# Editing an antibody Fv against PhnA

The target is the PhnA protein from Verrucomicrobiae: MAALQSFGKDLARRAKSKCELCERAGEKLRIFEVPPEQRDPDMGRCLLLCGRCYEQADEPRRFQPGEHWRVLAGMAWSEIPMVQVMAVRLLRRQQDTQAWAREALATLDLEEEMETLVTECV

The starting Fv, numbered sequentially along each chain: VH: EVKLVESGGGLVQPGGSLSLSCAASGFKFEKAIMTWVRQPPGKALEWLALIKNKGKVETTEYSASVKGRFTISRDNSQSILYLQMNALRAEDSATYYCTRLDSRIPGLKYWGQGTTLTVSS VL: DIQMTQSPASLSVSVGETVTITCRATKNIDNLLAWYQQKQGRSPQLLVYAASKLLDGVPSRFSGSGSGTQFSLRINSLQSEDFGNYYCQHIFSGHYTFGGGTKLEIK

Backbone model:
């Protein structure tokens, strides 16, 4: 969508040209809209992600639990709301199979407003 | 402006008891994770305990060195954190710090200036 | 419980040198590691969180790295105000254990 691409410069500045979930640099980054999809484009609901994070975050069936996501333990504390939302959602997808994900979630004390945002995805 | 002020330190005999207080302001105290950390003179920092809410349930964690002897608690209406210390020993002599874990920073960003406990025989 | 082994215990260096302090955990703690600076007579101050993120206001000559069980704090072009004690700490699993500390002294 052409409107999303207008955010690219500002998103790249916020992200310091790194993936906003795994922090990899030097890769092509894609604009990811955090679910649920908004009627109007909203930069505050967008992340810049590398291809691996994008594909796995976009489709739950493509999601692969494992070591790639251990960086989310710290990212779940992010000051950027949608980074925090996605980090927590992706940790919760892993909590039944990955003990480290359960432990990372146990360190968090999410505010009620953030909990609402995390869980609003259908 | 987050502000944490410890008080209640002093001189106590071995086997005695003492309660420390930490007056807090500048944040939503009841939603924060609060901790106690101590430092014996010339020695390393030692984390002691934390208190947090998960939903409406208050939970606590303790280091092995103080579990069963120390109790962390808080009065959310007055924004005061407490550490009740019983069965005090010489090795409990230290400066005690009240600290707060920030909601977005996985680290102890906020520290009081400390209050000193001396346990002398 | 998770233990943190910090090395070296002390280090004597000159202004302008580069210093590396290491911290090892007995279990994988992901990136949930923090670094603190403490000057004599003062409360500790958070420098680094999540292994590599600098707290606002911390000079860029400080950097943290590592994940899992091995972590480092690097100080480039050491300044006179950087001397003091340094501590690592994990916040994994609700127990917030500190390392034994590193005393950084002027040579």
């Amino acid at each position: 969508m052409a409107a999303l691409q207008s955010f690219g410069k500002d998103l790249a500045r916020r992200a310091k040209s790194k993936c906003e979930l795994c922090e990899r640099a030097g890769e092509k980054l894609r604009i990811f809209e955090v679910p649920p999809e908004q009627r109007d484009p909203d930069m505050g609901r967008c992340l810049l992600l590398c291809g691996r994070c994008y594909e796995q975050a976009d489709e739950p069936r493509r999601f692969q639990p494992g070591e790639h996501w251990r960086v989310l333990a710290g990212m779940a504390w992010s000051e950027i709301p949608m980074v925090q939302v996605m980090a927590v959602r992706l940790l919760r997808r892993q909590q039944d199979t990955q003990a480290w994900a359960r432990e990372a979630l146990a360190t968090l004390d999410l505010e009620e407003e953030m909990e609402t945002l995390v869980t609003e995805c259908v | 402006e987050v502000k944490l002020v410890e008080s209640g330190g002093g001189l106590v005999q071995p086997g005695g008891s003492l309660s420390l207080s930490c007056a807090a302001s500048g944040f939503k105290f009841e939603k924060a994770i609060m901790t106690w950390v101590r430092q014996p003179p010339g020695k390393a920092l030692e984390w002691l305990a934390l208190i947090k809410n998960k939903g409406k349930v208050e939970t606590t964690e303790y280091s092995a060195s103080v579990k069963g002897r120390f109790t962390i608690s808080r009065d959310n209406s007055q924004s005061i954190l407490y550490l009740q210390m019983n069965a005090l020993r010489a090795e409990d002599s230290a400066t005690y710090y009240c600290t707060r874990l920030d909601s977005r920073i996985p680290g102890l960003k906020y520290w009081g200036q400390g209050t000193t406990l001396t346990v002398s025989s | 419980d998770i233990q943190m082994t910090q090395s070296p215990a002390s280090l004597s260096v000159s202004v302008g040198e580069t210093v590396t302090i290491t911290c090892r955990a007995t279990k994988n703690i992901d990136n949930l590691l923090a670094w603190y600076q403490q000057k004599q007579g003062r409360s500790p101050q958070l420098l680094v969180y999540a292994a590599s993120k600098l707290l606002d206001g911390v000079p860029s000559r400080f950097s943290g790295s590592g994940s899992g069980t091995q972590f480092s704090l690097r100080i480039n072009s050491l300044q006179s105000e950087d001397f003091g004690n340094y501590y690592c700490q994990h916040i994994f699993s609700g127990h917030y254990t500190f390392g034994g500390g590193t005393k950084l002294e002027i040579k």

All structures and binding effects described here are predicted by computation, and none has been measured in a laboratory.

1. Heavy G55F scores level with the starting design, which remains the working design. Position 55 lies in CDR-H2, where neither glycine nor the much larger phenylalanine keeps a consistent contact with the target. Nearby, heavy Asn53 gains a hydrogen bond to target Asp109, but this brings no evident benefit.

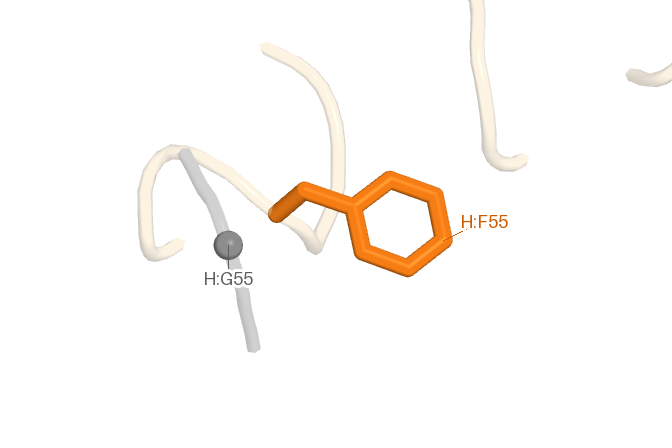
Heavy G55F, with the old side chain in gray and the new one in orange; target residues, blue in the close-ups, are too distant to appear here. These views use one predicted model apiece and draw its polar contacts as dashes; the discussion ignores those that don't recur across predictions.

2. Light N28R, in CDR-L1, is predicted to be harmless but no help, and is not kept. Light Asn28 rests against target Arg70. Arginine preserves that contact and adds a salt bridge to target Glu67, but it also brings its positive charge close to Arg70. The attraction and the repulsion plausibly cancel, so a new charge has to be judged against all of its neighbors.

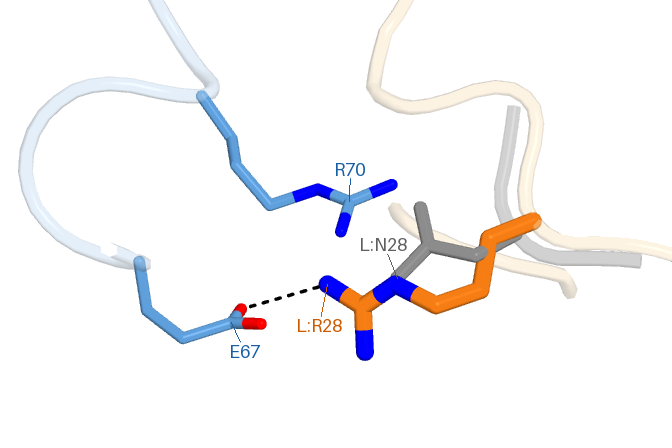
Light N28R beside target Glu67 and Arg70.

3. Light D30W + I91M scores far below the working design and is discarded. Before the edits, light Asp30 in CDR-L1 lies against target Arg70 and Ala73 and forms a salt bridge with the arginine, while light Ile91 in CDR-L3 meets target Trp77. The variant cannot be placed reliably on the target, so its contacts are unknown. Trading a charge pair for a bulky ring could be costly, as could replacing a branched side chain with a flexible one, but the trial does not separate the two.

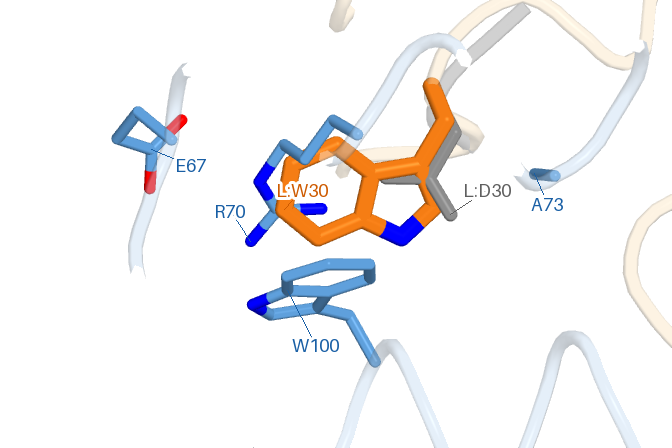
Light D30W, superimposed on the earlier design's pose, with target Glu67, Arg70, Ala73 and Trp100.

4. Heavy G55F + K56N is predicted to improve binding, and both edits enter the working design. Neither original CDR-H2 residue has a lasting contact with the target. Now heavy Phe55 lies against target Glu112 and Glu115, and heavy Asn56 hydrogen-bonds to target Asp109 and the backbone of Leu110. Their neighbors join in: heavy Lys52 packs against Asp109, and heavy Asn53 hydrogen-bonds to it through both side chain and backbone. Since G55F alone makes no difference in trial 1, K56N appears necessary for the gain, whether it acts by itself or by helping to seat the ring.

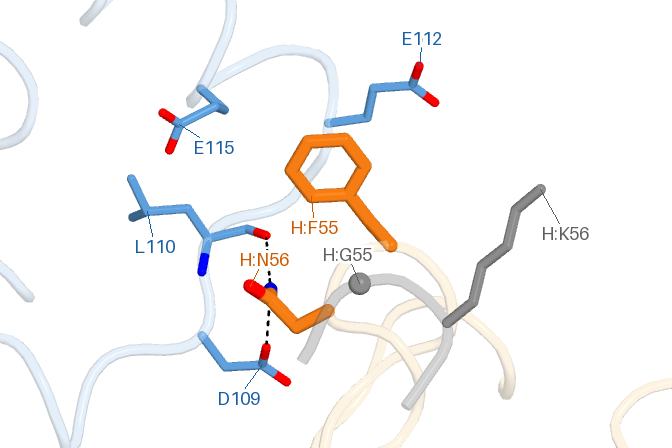
Heavy G55F + K56N with target Asp109, Leu110, Glu112 and Glu115.

5. Heavy N53H is predicted to impair binding, so the asparagine stays. From CDR-H2, heavy Asn53 hydrogen-bonds to target Asp109 and the backbone of Leu110, whereas histidine finds no stable partner. The disturbance spreads, with heavy Asn56 losing its bonds to the same two residues and heavy Phe55 leaving target Glu112. A new backbone hydrogen bond from light Phe92 to target Thr107 does not compensate. The small amide probably holds this part of the loop in place in a way the larger ring cannot.

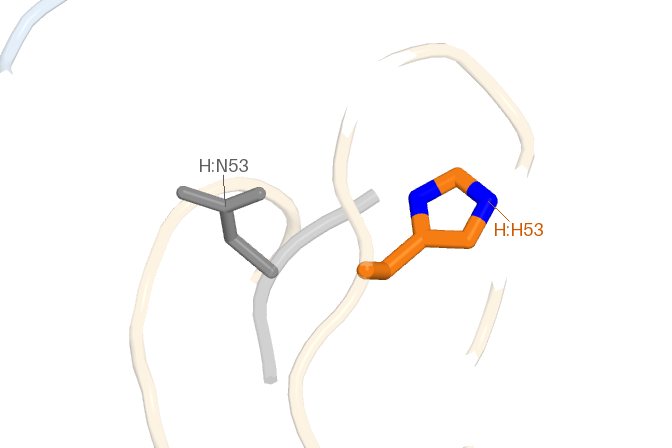
Heavy N53H, with the old binder superimposed on the new pose and no target residue near enough to draw.

6. Heavy K52Y + S103G scores far below the working design, and neither edit is retained. Heavy Lys52 in CDR-H2 donates hydrogen bonds to the target backbone at Ala106 and Leu108 and lies against Asp109. Heavy Ser103 in CDR-H3 only grazes target Trp77, Gln84 and Glu111. No dependable model of the edited complex emerges. Loss of the lysine is the likelier cause, given its contacts, although glycine may also loosen CDR-H3, and neither edit is tested alone.

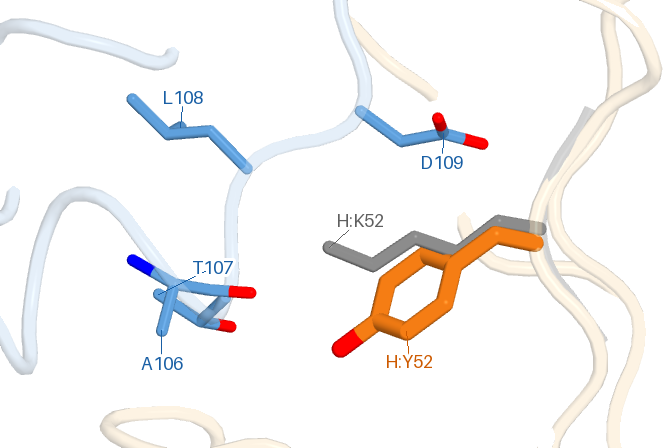
Heavy K52Y, superimposed on the earlier design's pose, with target Ala106, Thr107, Leu108 and Asp109.

7. Light K53R leaves predicted binding essentially unchanged, and the working design keeps its lysine. Light Lys53 in CDR-L2 forms a salt bridge with target Glu23, while arginine, despite having the same charge, makes no persistent contact. That the bridge can go without penalty suggests it contributes little, as is common for charge pairs exposed to water.

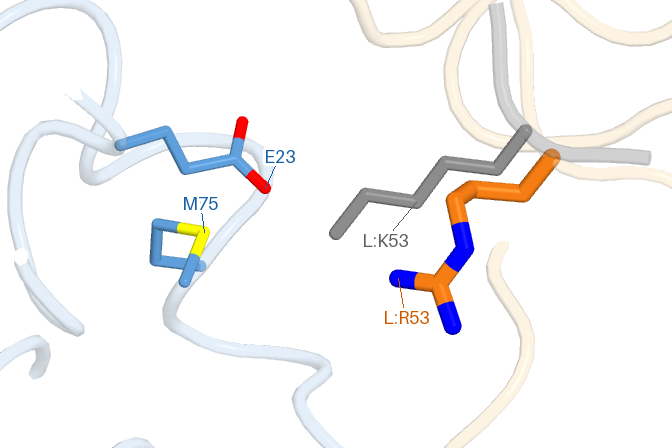
Light K53R with target Glu23 and Met75.

8. Heavy S103K is predicted to be helpful and is carried forward. The short serine in CDR-H3 hardly reaches target Trp77, Gln84 and Glu111. Lysine is long enough to lie along Glu111 and form a salt bridge with it. The gain most likely comes from placing a positive charge beside an acidic stretch of the target, at a position with little existing contact to sacrifice.

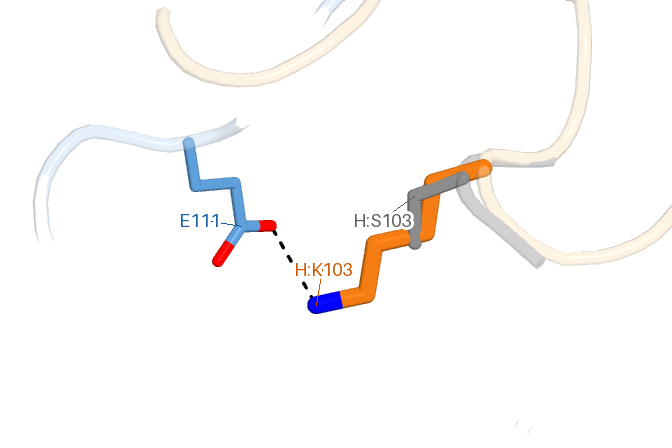
Heavy S103K beside target Glu111.

9. Heavy F55L scores below the working design and is set aside. The phenylalanine spans target Glu112 and Glu115, whereas leucine touches Glu111 and Glu112 and no longer reaches Glu115. Elsewhere in CDR-H2, heavy Lys52 loses its bond to the target Leu108 backbone and its packing against Asp109, and heavy Asn53 loses a bond to the Asp109 backbone. Hydrophobicity alone seems insufficient. With heavy Asn56 present, the broad ring may cover the glutamates' methylene groups and steady the loop.

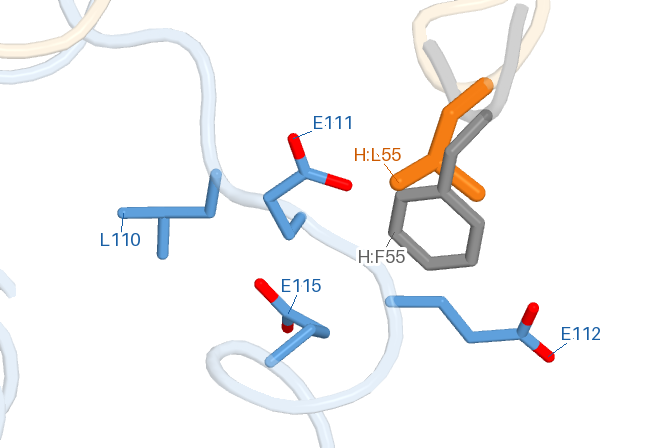
Heavy F55L with target Leu110, Glu111, Glu112 and Glu115.

10. Heavy R104H scores above the working design and becomes part of it. In CDR-H3, the arginine hydrogen-bonds to target Gln84 and the backbone of Ser78, and rests against Glu79. Histidine gives up Gln84 but bonds to the backbone of both Trp77 and Ser78, while packing against Ser78 and Glu79. Light Phe92 also gains contact with target Trp100, although heavy Lys103 loses its packing against target Glu111 and heavy Asn53 loses a bond to the Asp109 backbone. The compact ring probably fits this target loop better than the long, flexible arginine.

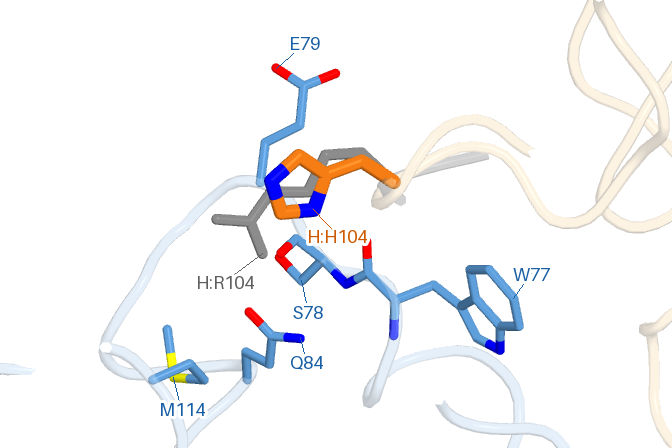
Heavy R104H with target Trp77, Ser78, Glu79 and Gln84.

11. Light Y96R is predicted to be harmful, and the tyrosine is kept. Light Tyr96 in CDR-L3 only brushes target Thr107. Arginine makes a hydrogen bond to that residue's backbone, but the bond from the light Ile91 backbone to Thr107 disappears. One bond is thus exchanged for another, perhaps with the added cost of drawing a charge out of water without an acidic partner.

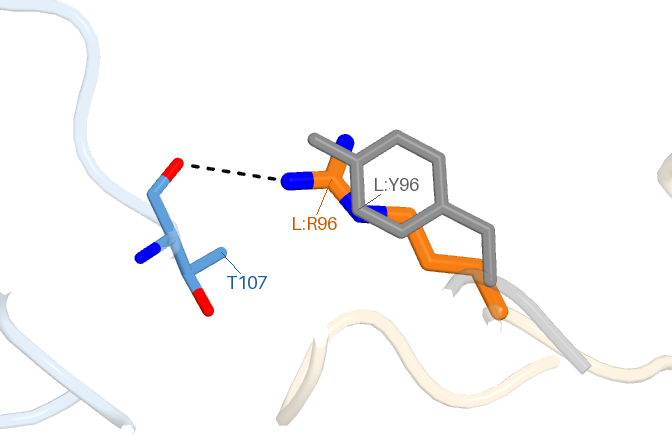
Light Y96R beside target Thr107.

12. Heavy F55A + light D30Y is predicted to impair binding severely and is dropped. Alanine loses the ring's contacts with target Glu112 and Glu115. Heavy Lys52 also lets go of target Leu108 and Asp109, and the heavy Asn53 backbone loses its bond to Asp109. Light Tyr30 still touches target Arg70 and Ala73 and now reaches Trp100, but it offers Arg70 a hydrogen bond in place of a salt bridge. Trial 9 suggests that removing the phenylalanine explains some of the loss, though each edit's share is unknown.

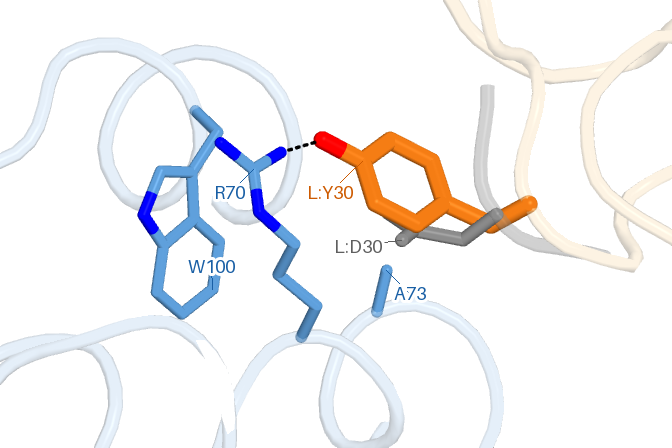
Light D30Y with target Arg70, Ala73 and Trp100.

13. Heavy A32Y scores about the same as the working design and is not adopted. Both alanine and tyrosine at this CDR-H1 position make only glancing contact with target Asp109. Heavy Phe55 and Lys103 gain packing against target Glu111, and Lys103 adds a hydrogen bond to the Asp109 backbone. The contacts do not explain why these additions bring no benefit.

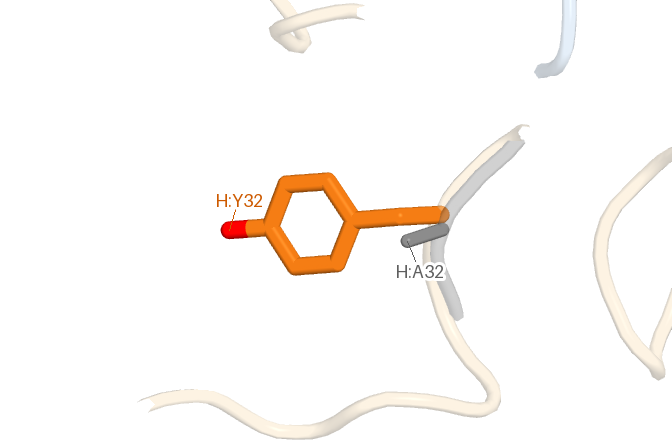
Heavy A32Y, with no target residue close enough to show.

14. Heavy P106I is predicted to be harmful, so proline remains in CDR-H3. Either residue packs against target Trp77, but with isoleucine here, light Ile91 loses its own contact with that tryptophan. New hydrogen bonds, from heavy Asn53 to the target Asp109 backbone and from the light Gly94 backbone to target Thr107, do not make up the difference. Proline's rigid ring may shape the loop so that both chains can reach Trp77.

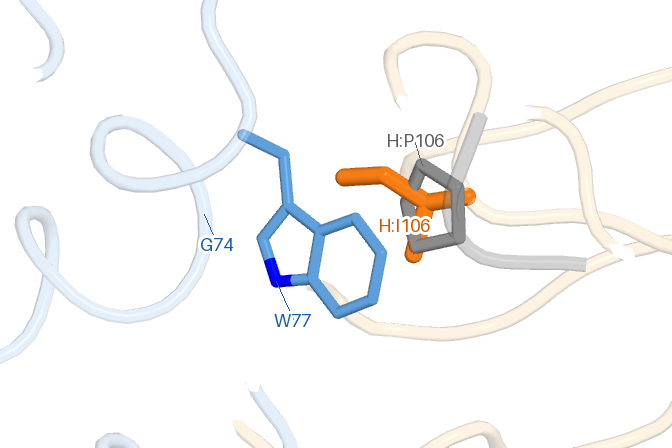
Heavy P106I with target Gly74 and Trp77.

15. Heavy I33L is predicted to be neutral, and the working design stays as it is. Isoleucine and leucine both lie against target Asp109 from CDR-H1, and with leucine, heavy Asn53 gains a bond to the Asp109 backbone. The position appears indifferent to where an aliphatic side chain of this size branches.

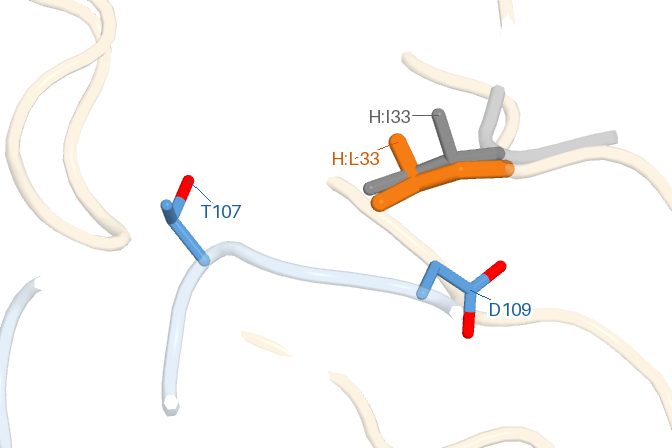
Heavy I33L with target Thr107 and Asp109.

The best design overall is the one reached in trial 10. It carries heavy G55F + K56N + S103K + R104H, with the light chain unchanged, and scores far above the starting design.

Its sequence is: VH: EVKLVESGGGLVQPGGSLSLSCAASGFKFEKAIMTWVRQPPGKALEWLALIKNKFNVETTEYSASVKGRFTISRDNSQSILYLQMNALRAEDSATYYCTRLDKHIPGLKYWGQGTTLTVSS VL: DIQMTQSPASLSVSVGETVTITCRATKNIDNLLAWYQQKQGRSPQLLVYAASKLLDGVPSRFSGSGSGTQFSLRINSLQSEDFGNYYCQHIFSGHYTFGGGTKLEIK

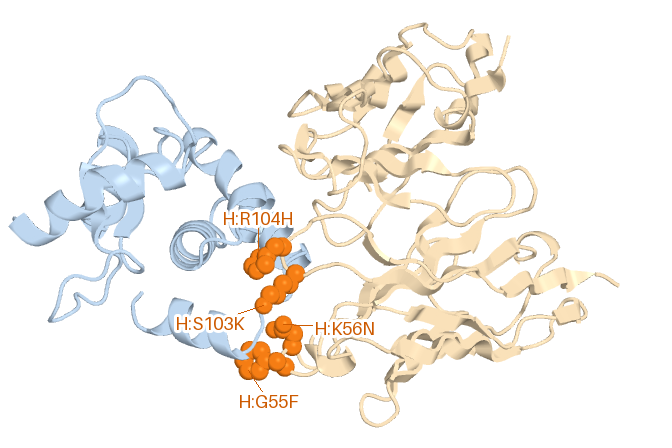
The final complex, with the target in pale blue, the binder in pale orange and the side chains that differ from the start as orange spheres.

Against this target, the predictions favor a binder that surrounds Asp109 and the adjoining backbone with hydrogen-bond donors: lysine at heavy 52 and small amides at heavy 53 and 56, with an aliphatic side chain alongside at heavy 33. With that network in place, they favor an aromatic ring at heavy 55 over target Glu112 and Glu115. In CDR-H3 they prefer a long, positive side chain at heavy 103 for target Glu111, histidine at heavy 104 for the target backbone at Trp77 and Ser78, and proline at heavy 106, which shares Trp77 with light Ile91.

On the light chain, the favored design pairs Asp30 with target Arg70 and sets Phe92 against target Trp100 and Glu103, though neither is tested in isolation. The predictions argue against enlarging heavy Asn53, shrinking heavy Phe55 or introducing an unpaired charge at light 96 and, less certainly, against aromatic replacements for heavy Lys52 or light Asp30. An added contact is a poor guide by itself, because the edit that creates it can displace others nearby.